# A nanobody against a DUF3791 domain-containing protein

A lone tryptophan marked the helical binding site on the target, a DUF3791 domain-containing protein from the FCB group. The binder was a 125-residue nanobody. All structures and effects on binding were computed, and none was measured.

Target sequence: MLDFLLWNKIARIIAQLADTLHISTDRALQIFYDSDVCRMLHDKDLGLHLMSDTYIVNDLIAELRNKQ

Starting nanobody: DVQLVESGGGLVQPGGSLRLSCAASGRTSVPVAMGWFRQAPGKAREFVVAIEADGTTDDAVSLEGRFTISRDNAKNTVYLQINSLRPEDTAVYYCASVWIRLDSSGRVVRSYDYWGQGTLVTVSS

In silico complex, binder last:
């Protein structure tokens, strides 16, 4: 119930990441769930879940660049 | 499209156990989440338990851990183990899932809540 909002947001974020990086949704799903952004998004005290989908996708991309 | 098919419902005695299954067909990828809701006669549908793509689970605190979800990745199937059944657990149990979808042009189609038809669990002495 309450978690449907977060799960649908996660699905949109993964889809937008895949589109932005021109990768498969399966690859984007793996990237998301392996990320620090995923951990922070699930922690309601941090408030990241209140930010826009694009903000979070940009965070993910920045994280990927910092781990090259 | 995804189809969800529940099975395993039936009549059980108080204190018993039951295992429900929800099989997803029409896709082979892992969903973002799959889970269980229930609706007792005359009441609103309520969340029971869910599992995310990474295996993380979340259950309703009011159910006191009597409801456990598991997933068989090879079969794209989730299971609901219900222990210490009480008459109050009598309800139709629904499987639900959230999946990523893209249209044929590659544009994002919004994530979708898919629901099964439900399976009835009756707890009666």

Numbering ran sequentially along each chain, without an antibody numbering scheme. Every mutation was in the binder, and each mutant was made from, and compared with, the best design up to then, called the working design.

## Ser29 to Asp and Asp113 to Leu

Ser29 in CDR1 grazed the target's Asp26, while Asp113 in CDR3 lay against target Phe4 and hydrogen-bonded to Asn8. After these mutations, the binder was predicted to hold the target more loosely. No reliable pose emerged. Leucine's inability to make that hydrogen bond, or repulsion between Asp29 and the target aspartate, may have been responsible.

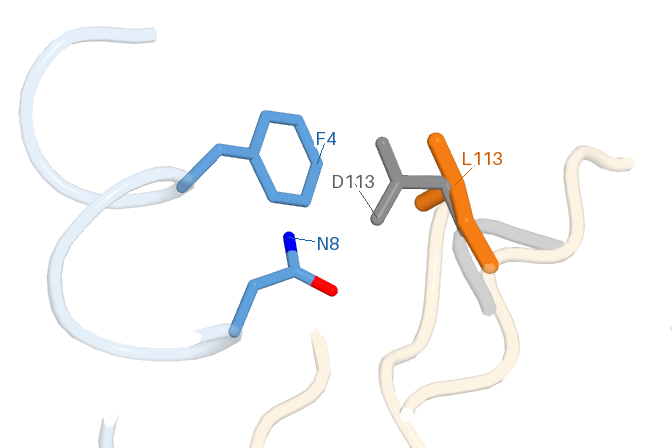
Asp113 to Leu, overlaid on the earlier pose near target Phe4 and Asn8, with the old side chain gray, the new one orange and target residues blue. In every panel, a dashed line is a polar contact in that particular model; a bond that most other predictions lack is treated as absent in the text.

## Ala53 to Tyr and Asp58 to Asn

In CDR2, Ala53 touched the target's Leu29 and Tyr33, and Asp58 sat near the like-charged target Asp3. The pair of mutations was expected to raise affinity. Tyr53 kept both partners and Asn58 only brushed Asp3, although binder Asp113 lost its hydrogen bond to target Asn8. A larger packing surface, relief of repulsion or both could explain the gain. Both mutations entered the working design.

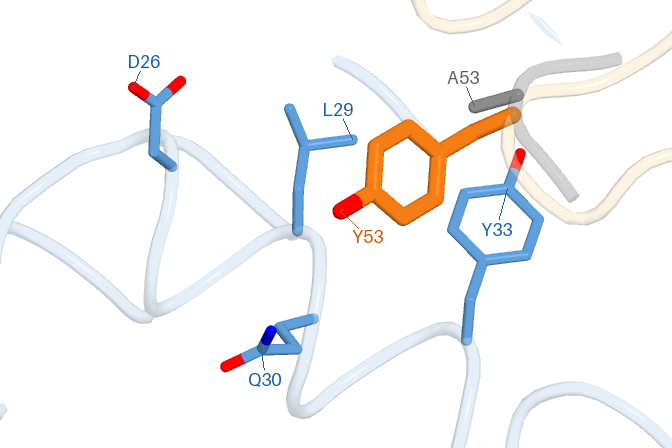
Ala53 to Tyr beside target Asp26, Leu29, Gln30 and Tyr33.

## Asp54 to Glu and Ile100 to Leu

Asp54 in CDR2 rested on the target's Tyr33, and Ile100 in CDR3 on target Ala11, Ile14 and Thr25. Probably, by the prediction, these mutations left the nanobody binding far less tightly. Its placement became uncertain. Both swaps preserved chemistry, so length or branching may have mattered at either position.

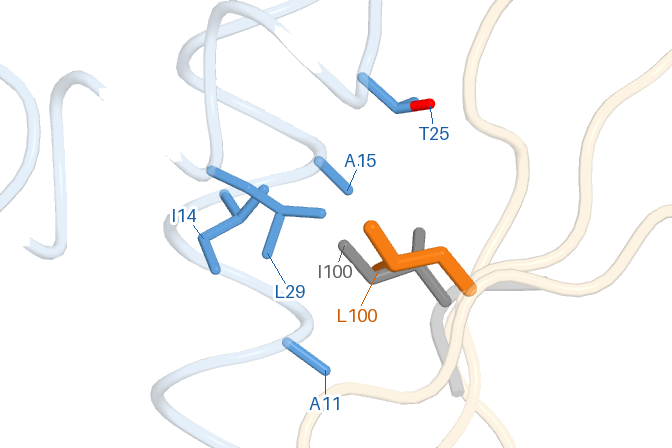
Ile100 to Leu among target Ala11, Ile14, Ala15, Thr25 and Leu29.

## Asp54 to Met

This mutant changed only Asp54, the neighbor of target Tyr33. Its modelled engagement of the target waned sharply, with no dependable pose. Methionine and glutamate are both longer than aspartate, which suggested that the position suited a short side chain.

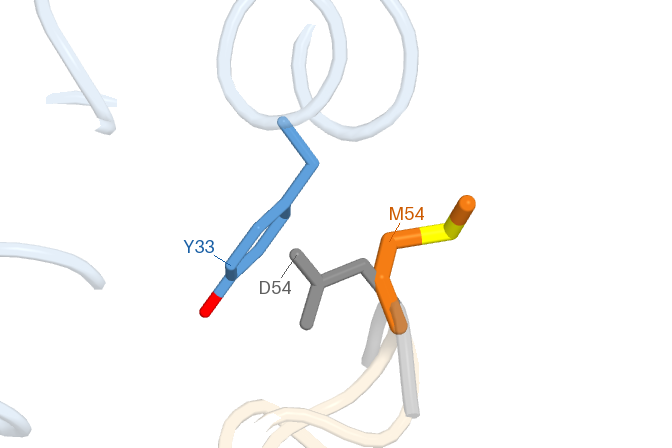
Asp54 to Met next to target Tyr33.

## Glu52 to Thr and Val98 to Ile

Glu52 in CDR2 packed against and hydrogen-bonded to the target's Trp7, Tyr33 and His42. Val98 in CDR3 also touched Trp7. With both replaced, the predicted hold was looser and the pose unresolved. Threonine was probably too short to span those polar partners, though the bulkier isoleucine could also have crowded the tryptophan.

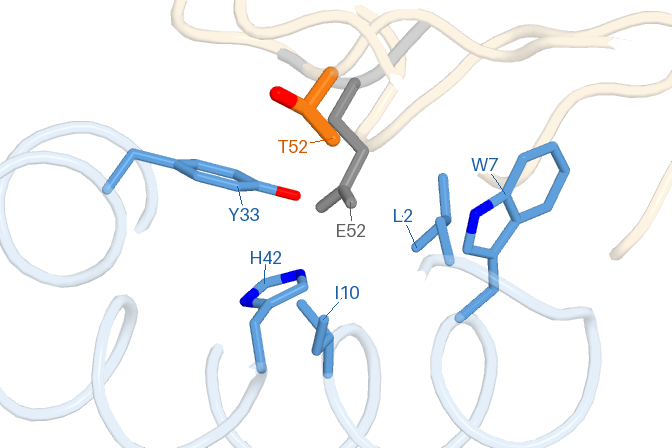
Glu52 to Thr with target Leu2, Trp7, Ile10, Tyr33 and His42.

## Ala50 to Asp

Ala50 in CDR2 lay against the target's Trp7. Aspartate here was expected to lower affinity greatly, and the complex could not be modelled with confidence. Burying a charge against the indole ring, near target Asp3, was a likely cost.

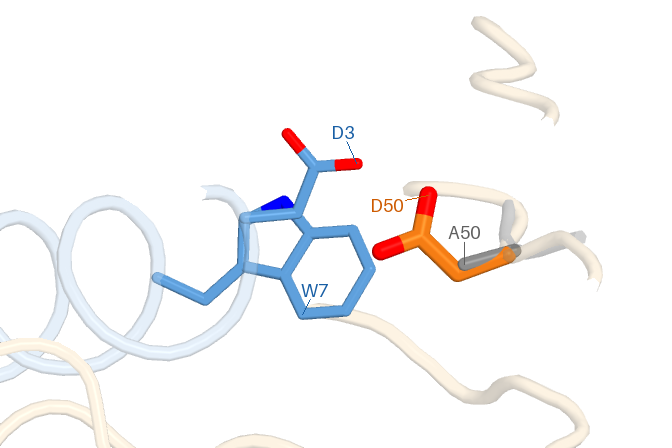
Ala50 to Asp, overlaid on the earlier pose near target Asp3 and Trp7.

## Met34 to Thr

Met34 in CDR1 had no lasting contact with the target. Threonine probably left the nanobody binding more tightly, according to the model. It made no steady contact either, but binder Asp113 regained its hydrogen bond to target Asn8. The effect was presumably indirect, perhaps through how the loops sat. Thr34 joined the working design.

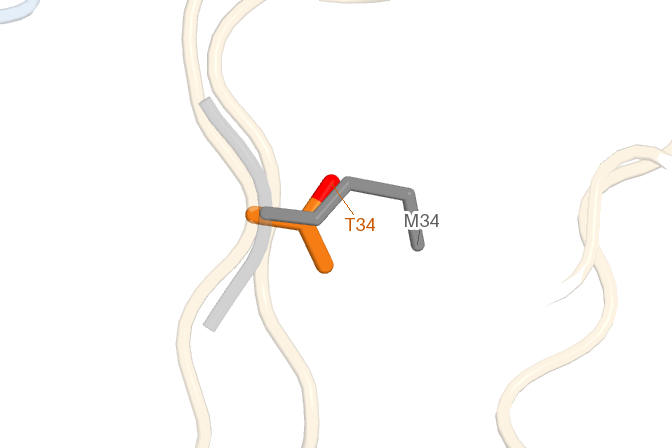
Met34 to Thr, with no target residue near enough to draw.

## Ser111 to Thr

Ser111 in CDR3 touched and hydrogen-bonded to the target's Asn8. Computed engagement by the threonine mutant persisted essentially unchanged. Thr111 only skimmed Asn8, suggesting that this hydrogen bond contributed little. The working design kept serine.

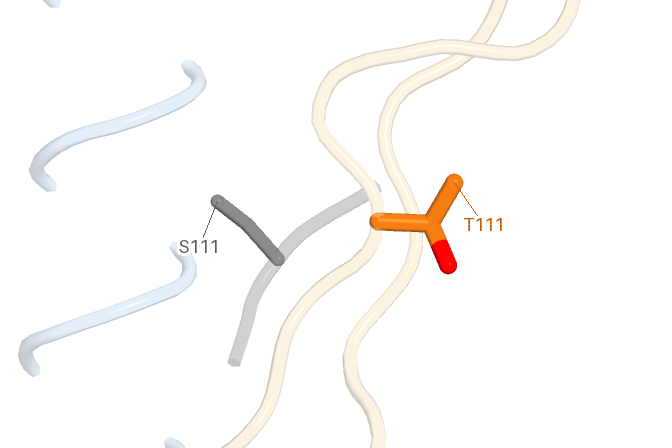
Ser111 to Thr, with the old binder overlaid on the new pose and no target residue near enough to draw.

## Gly35 to Arg

Gly35 in CDR1 made glancing contact with the target's Trp7. After the change to arginine, the binder was predicted to hold on far more loosely, with no trustworthy pose. A long, charged side chain probably took up space that the tryptophan needed.

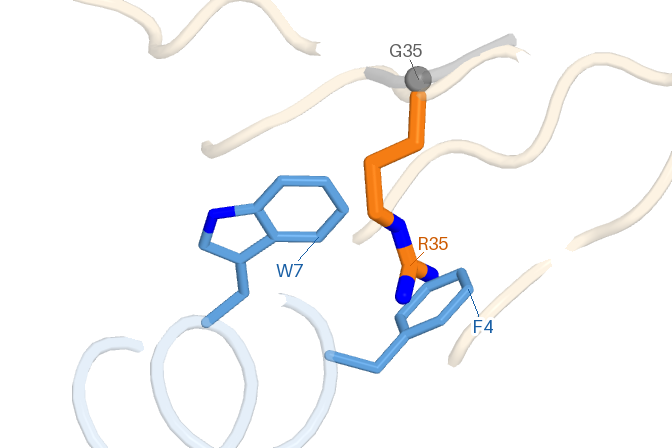
Gly35 to Arg, overlaid on the earlier pose near target Phe4 and Trp7.

## Ala33 to Ile

Ala33 in CDR1 sat against the target's Trp7. Isoleucine was expected to raise affinity greatly. It stayed on Trp7, and binder Phe37 now reached that ring too. Binder Val32 moved from target Ile10 and Ala11 to Leu29 and Tyr33, while binder Val98 left target Phe4. The branched side chain seemed to fill space beside the tryptophan and reseat the interface. Ile33 was carried forward.

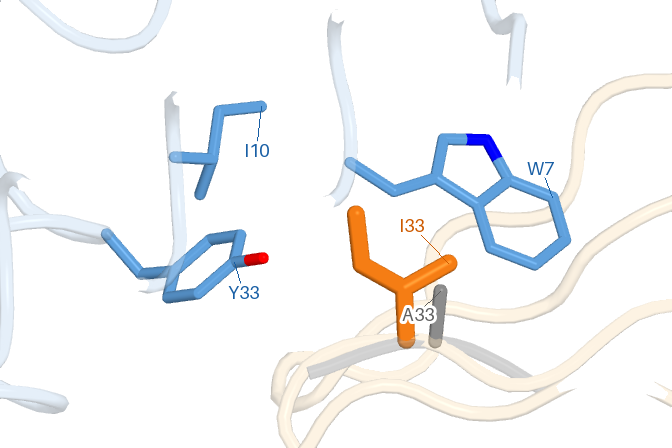
Ala33 to Ile beside target Trp7, Ile10 and Tyr33.

## Val32 to Ile and Ala50 to Gly

Val32 in CDR1 now lay on the target's Leu29 and Tyr33, and Ala50 on target Trp7. These mutations probably left binding much weaker, as modelled. The pose was uncertain. Crowding at position 32 and loss of the methyl group at position 50 were both plausible causes.

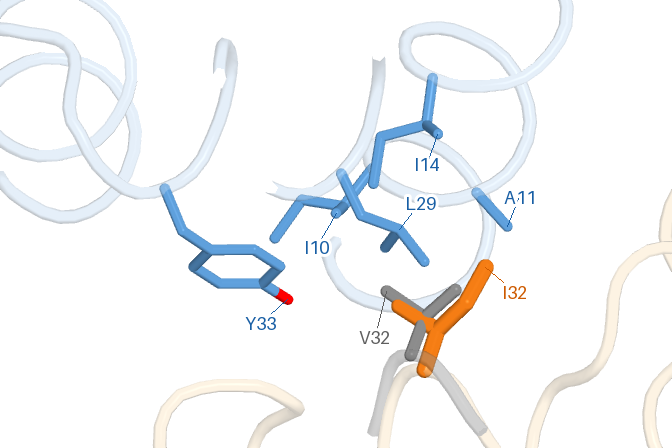
Val32 to Ile among target Ile10, Ala11, Ile14, Leu29 and Tyr33.

## Tyr53 to Pro

Tyr53 covered the target's Leu29 and Tyr33. Predicted engagement by the proline mutant fell steeply. Pro53 still touched both, but binder Val32 lost them, and binder Ile100 lost target Ala11. Proline's smaller surface and constrained backbone may have disturbed the neighboring loops.

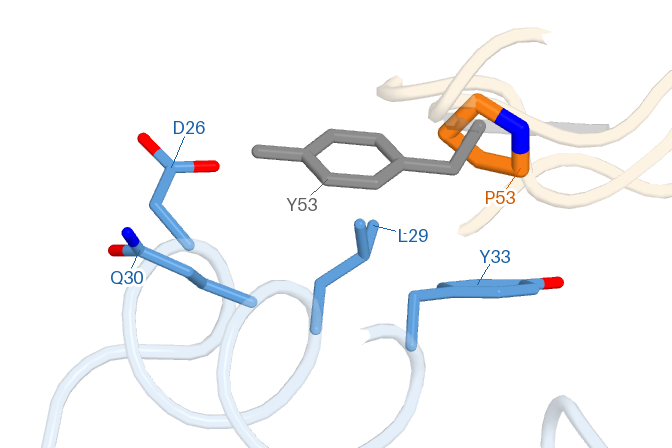
Tyr53 to Pro beside target Asp26, Leu29, Gln30 and Tyr33.

## Ile33 to Pro and Gly35 to Asn

Ile33 pressed on the target's Trp7, which Gly35 just reached. After both mutations, the computed hold was far looser and no pose was convincing. Proline could have distorted the strand, or asparagine could have crowded the ring.

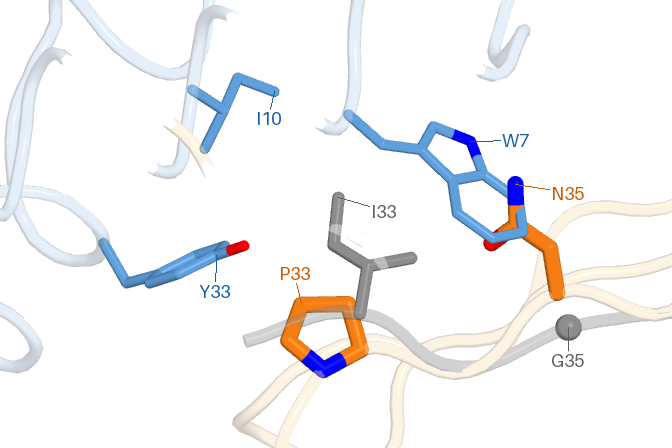
Ile33 to Pro and Gly35 to Asn, overlaid on the earlier pose near target Trp7, Ile10 and Tyr33.

## Ala96 to Ile

Ala96 in CDR3 touched the target's Phe4. Isoleucine was expected to lower affinity. It reached target Trp7 as well, and binder Val32 regained target Ala11, but binder Val98 and Asp113 both stopped packing on target Asn8. The extra bulk may have pushed CDR3 away from that helix.

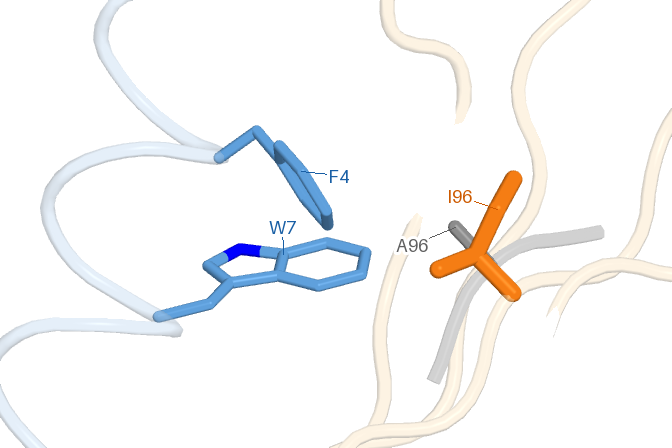
Ala96 to Ile near target Phe4 and Trp7.

## Gly35 to Glu and Ala96 to Ile

Gly35 bordered the target's Trp7, and Ala96 met target Phe4. Together, the mutations probably left predicted binding much weaker, without a reliable pose. The drop exceeded that for Ile96 alone, which pointed to an added cost from glutamate beside the tryptophan.

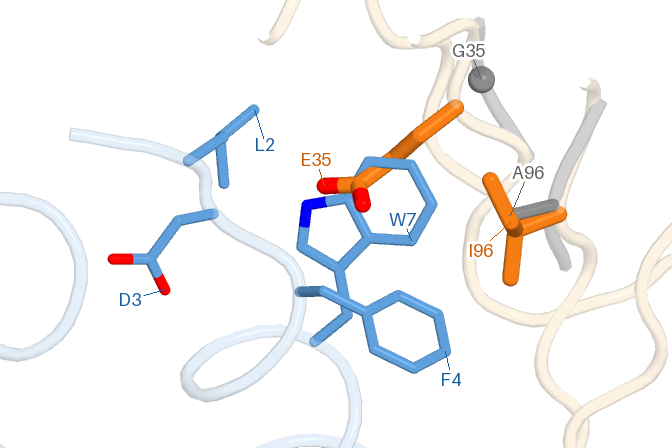
Gly35 to Glu and Ala96 to Ile, overlaid on the earlier pose near target Leu2, Asp3, Phe4 and Trp7.

## Ile33 to Leu and Val108 to Glu

Ile33 contacted the target's Trp7, and Val108 in CDR3 grazed target Asp19. Modelled engagement by this mutant weakened greatly, and its placement was doubtful. Leucine may have fitted the ring poorly, or glutamate may have been repelled by Asp19.

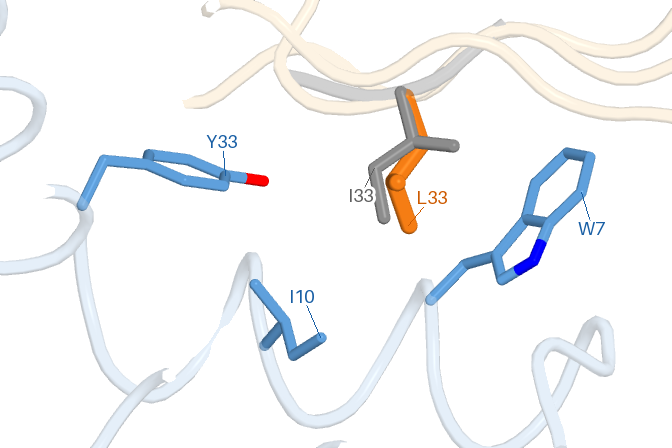
Ile33 to Leu, overlaid on the earlier pose near target Trp7, Ile10 and Tyr33.

## The resulting design

The best design carried Ala33 to Ile, Met34 to Thr, Ala53 to Tyr and Asp58 to Asn. It was predicted to bind far better than the starting nanobody, with a confidently modelled interface.

Final sequence: DVQLVESGGGLVQPGGSLRLSCAASGRTSVPVITGWFRQAPGKAREFVVAIEYDGTTNDAVSLEGRFTISRDNAKNTVYLQINSLRPEDTAVYYCASVWIRLDSSGRVVRSYDYWGQGTLVTVSS

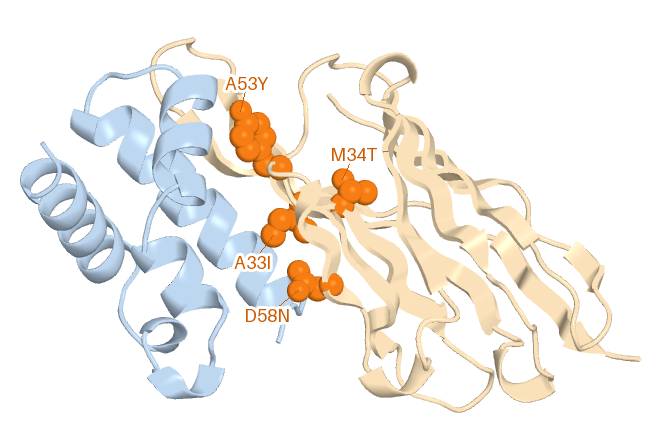
The final complex, with the target pale blue, the binder pale orange and side chains that differ from the start as orange spheres.

## What the target wanted

The predictions favored a close, nonpolar fit around target Trp7, supplied by binder Ile33, Phe37, Phe47, Ala50 and Val98, with glycine retained at position 35. Target Phe4 took binder Phe37, Asp113, Trp115 and a small Ala96.

At target Leu29 and Tyr33, the favored design placed Val32 and the aromatic Tyr53. A short Asp54 rested on Tyr33, and the longer Glu52 hydrogen-bonded to it and to target His42. In CDR3, hydrophobic Ile100 covered target Ala11, Ile14, Thr25 and Leu29, while Val109 packed nearby and made a backbone hydrogen bond to target Asp19. Away from the contacts, threonine was preferred to methionine at binder position 34.

The predictions disfavored charged residues at binder positions 35 and 50, longer side chains at 54, proline at 53 and added bulk at 96. Acidic residues facing the target's aspartates also looked unfavorable, although that evidence came only from mutants with paired changes.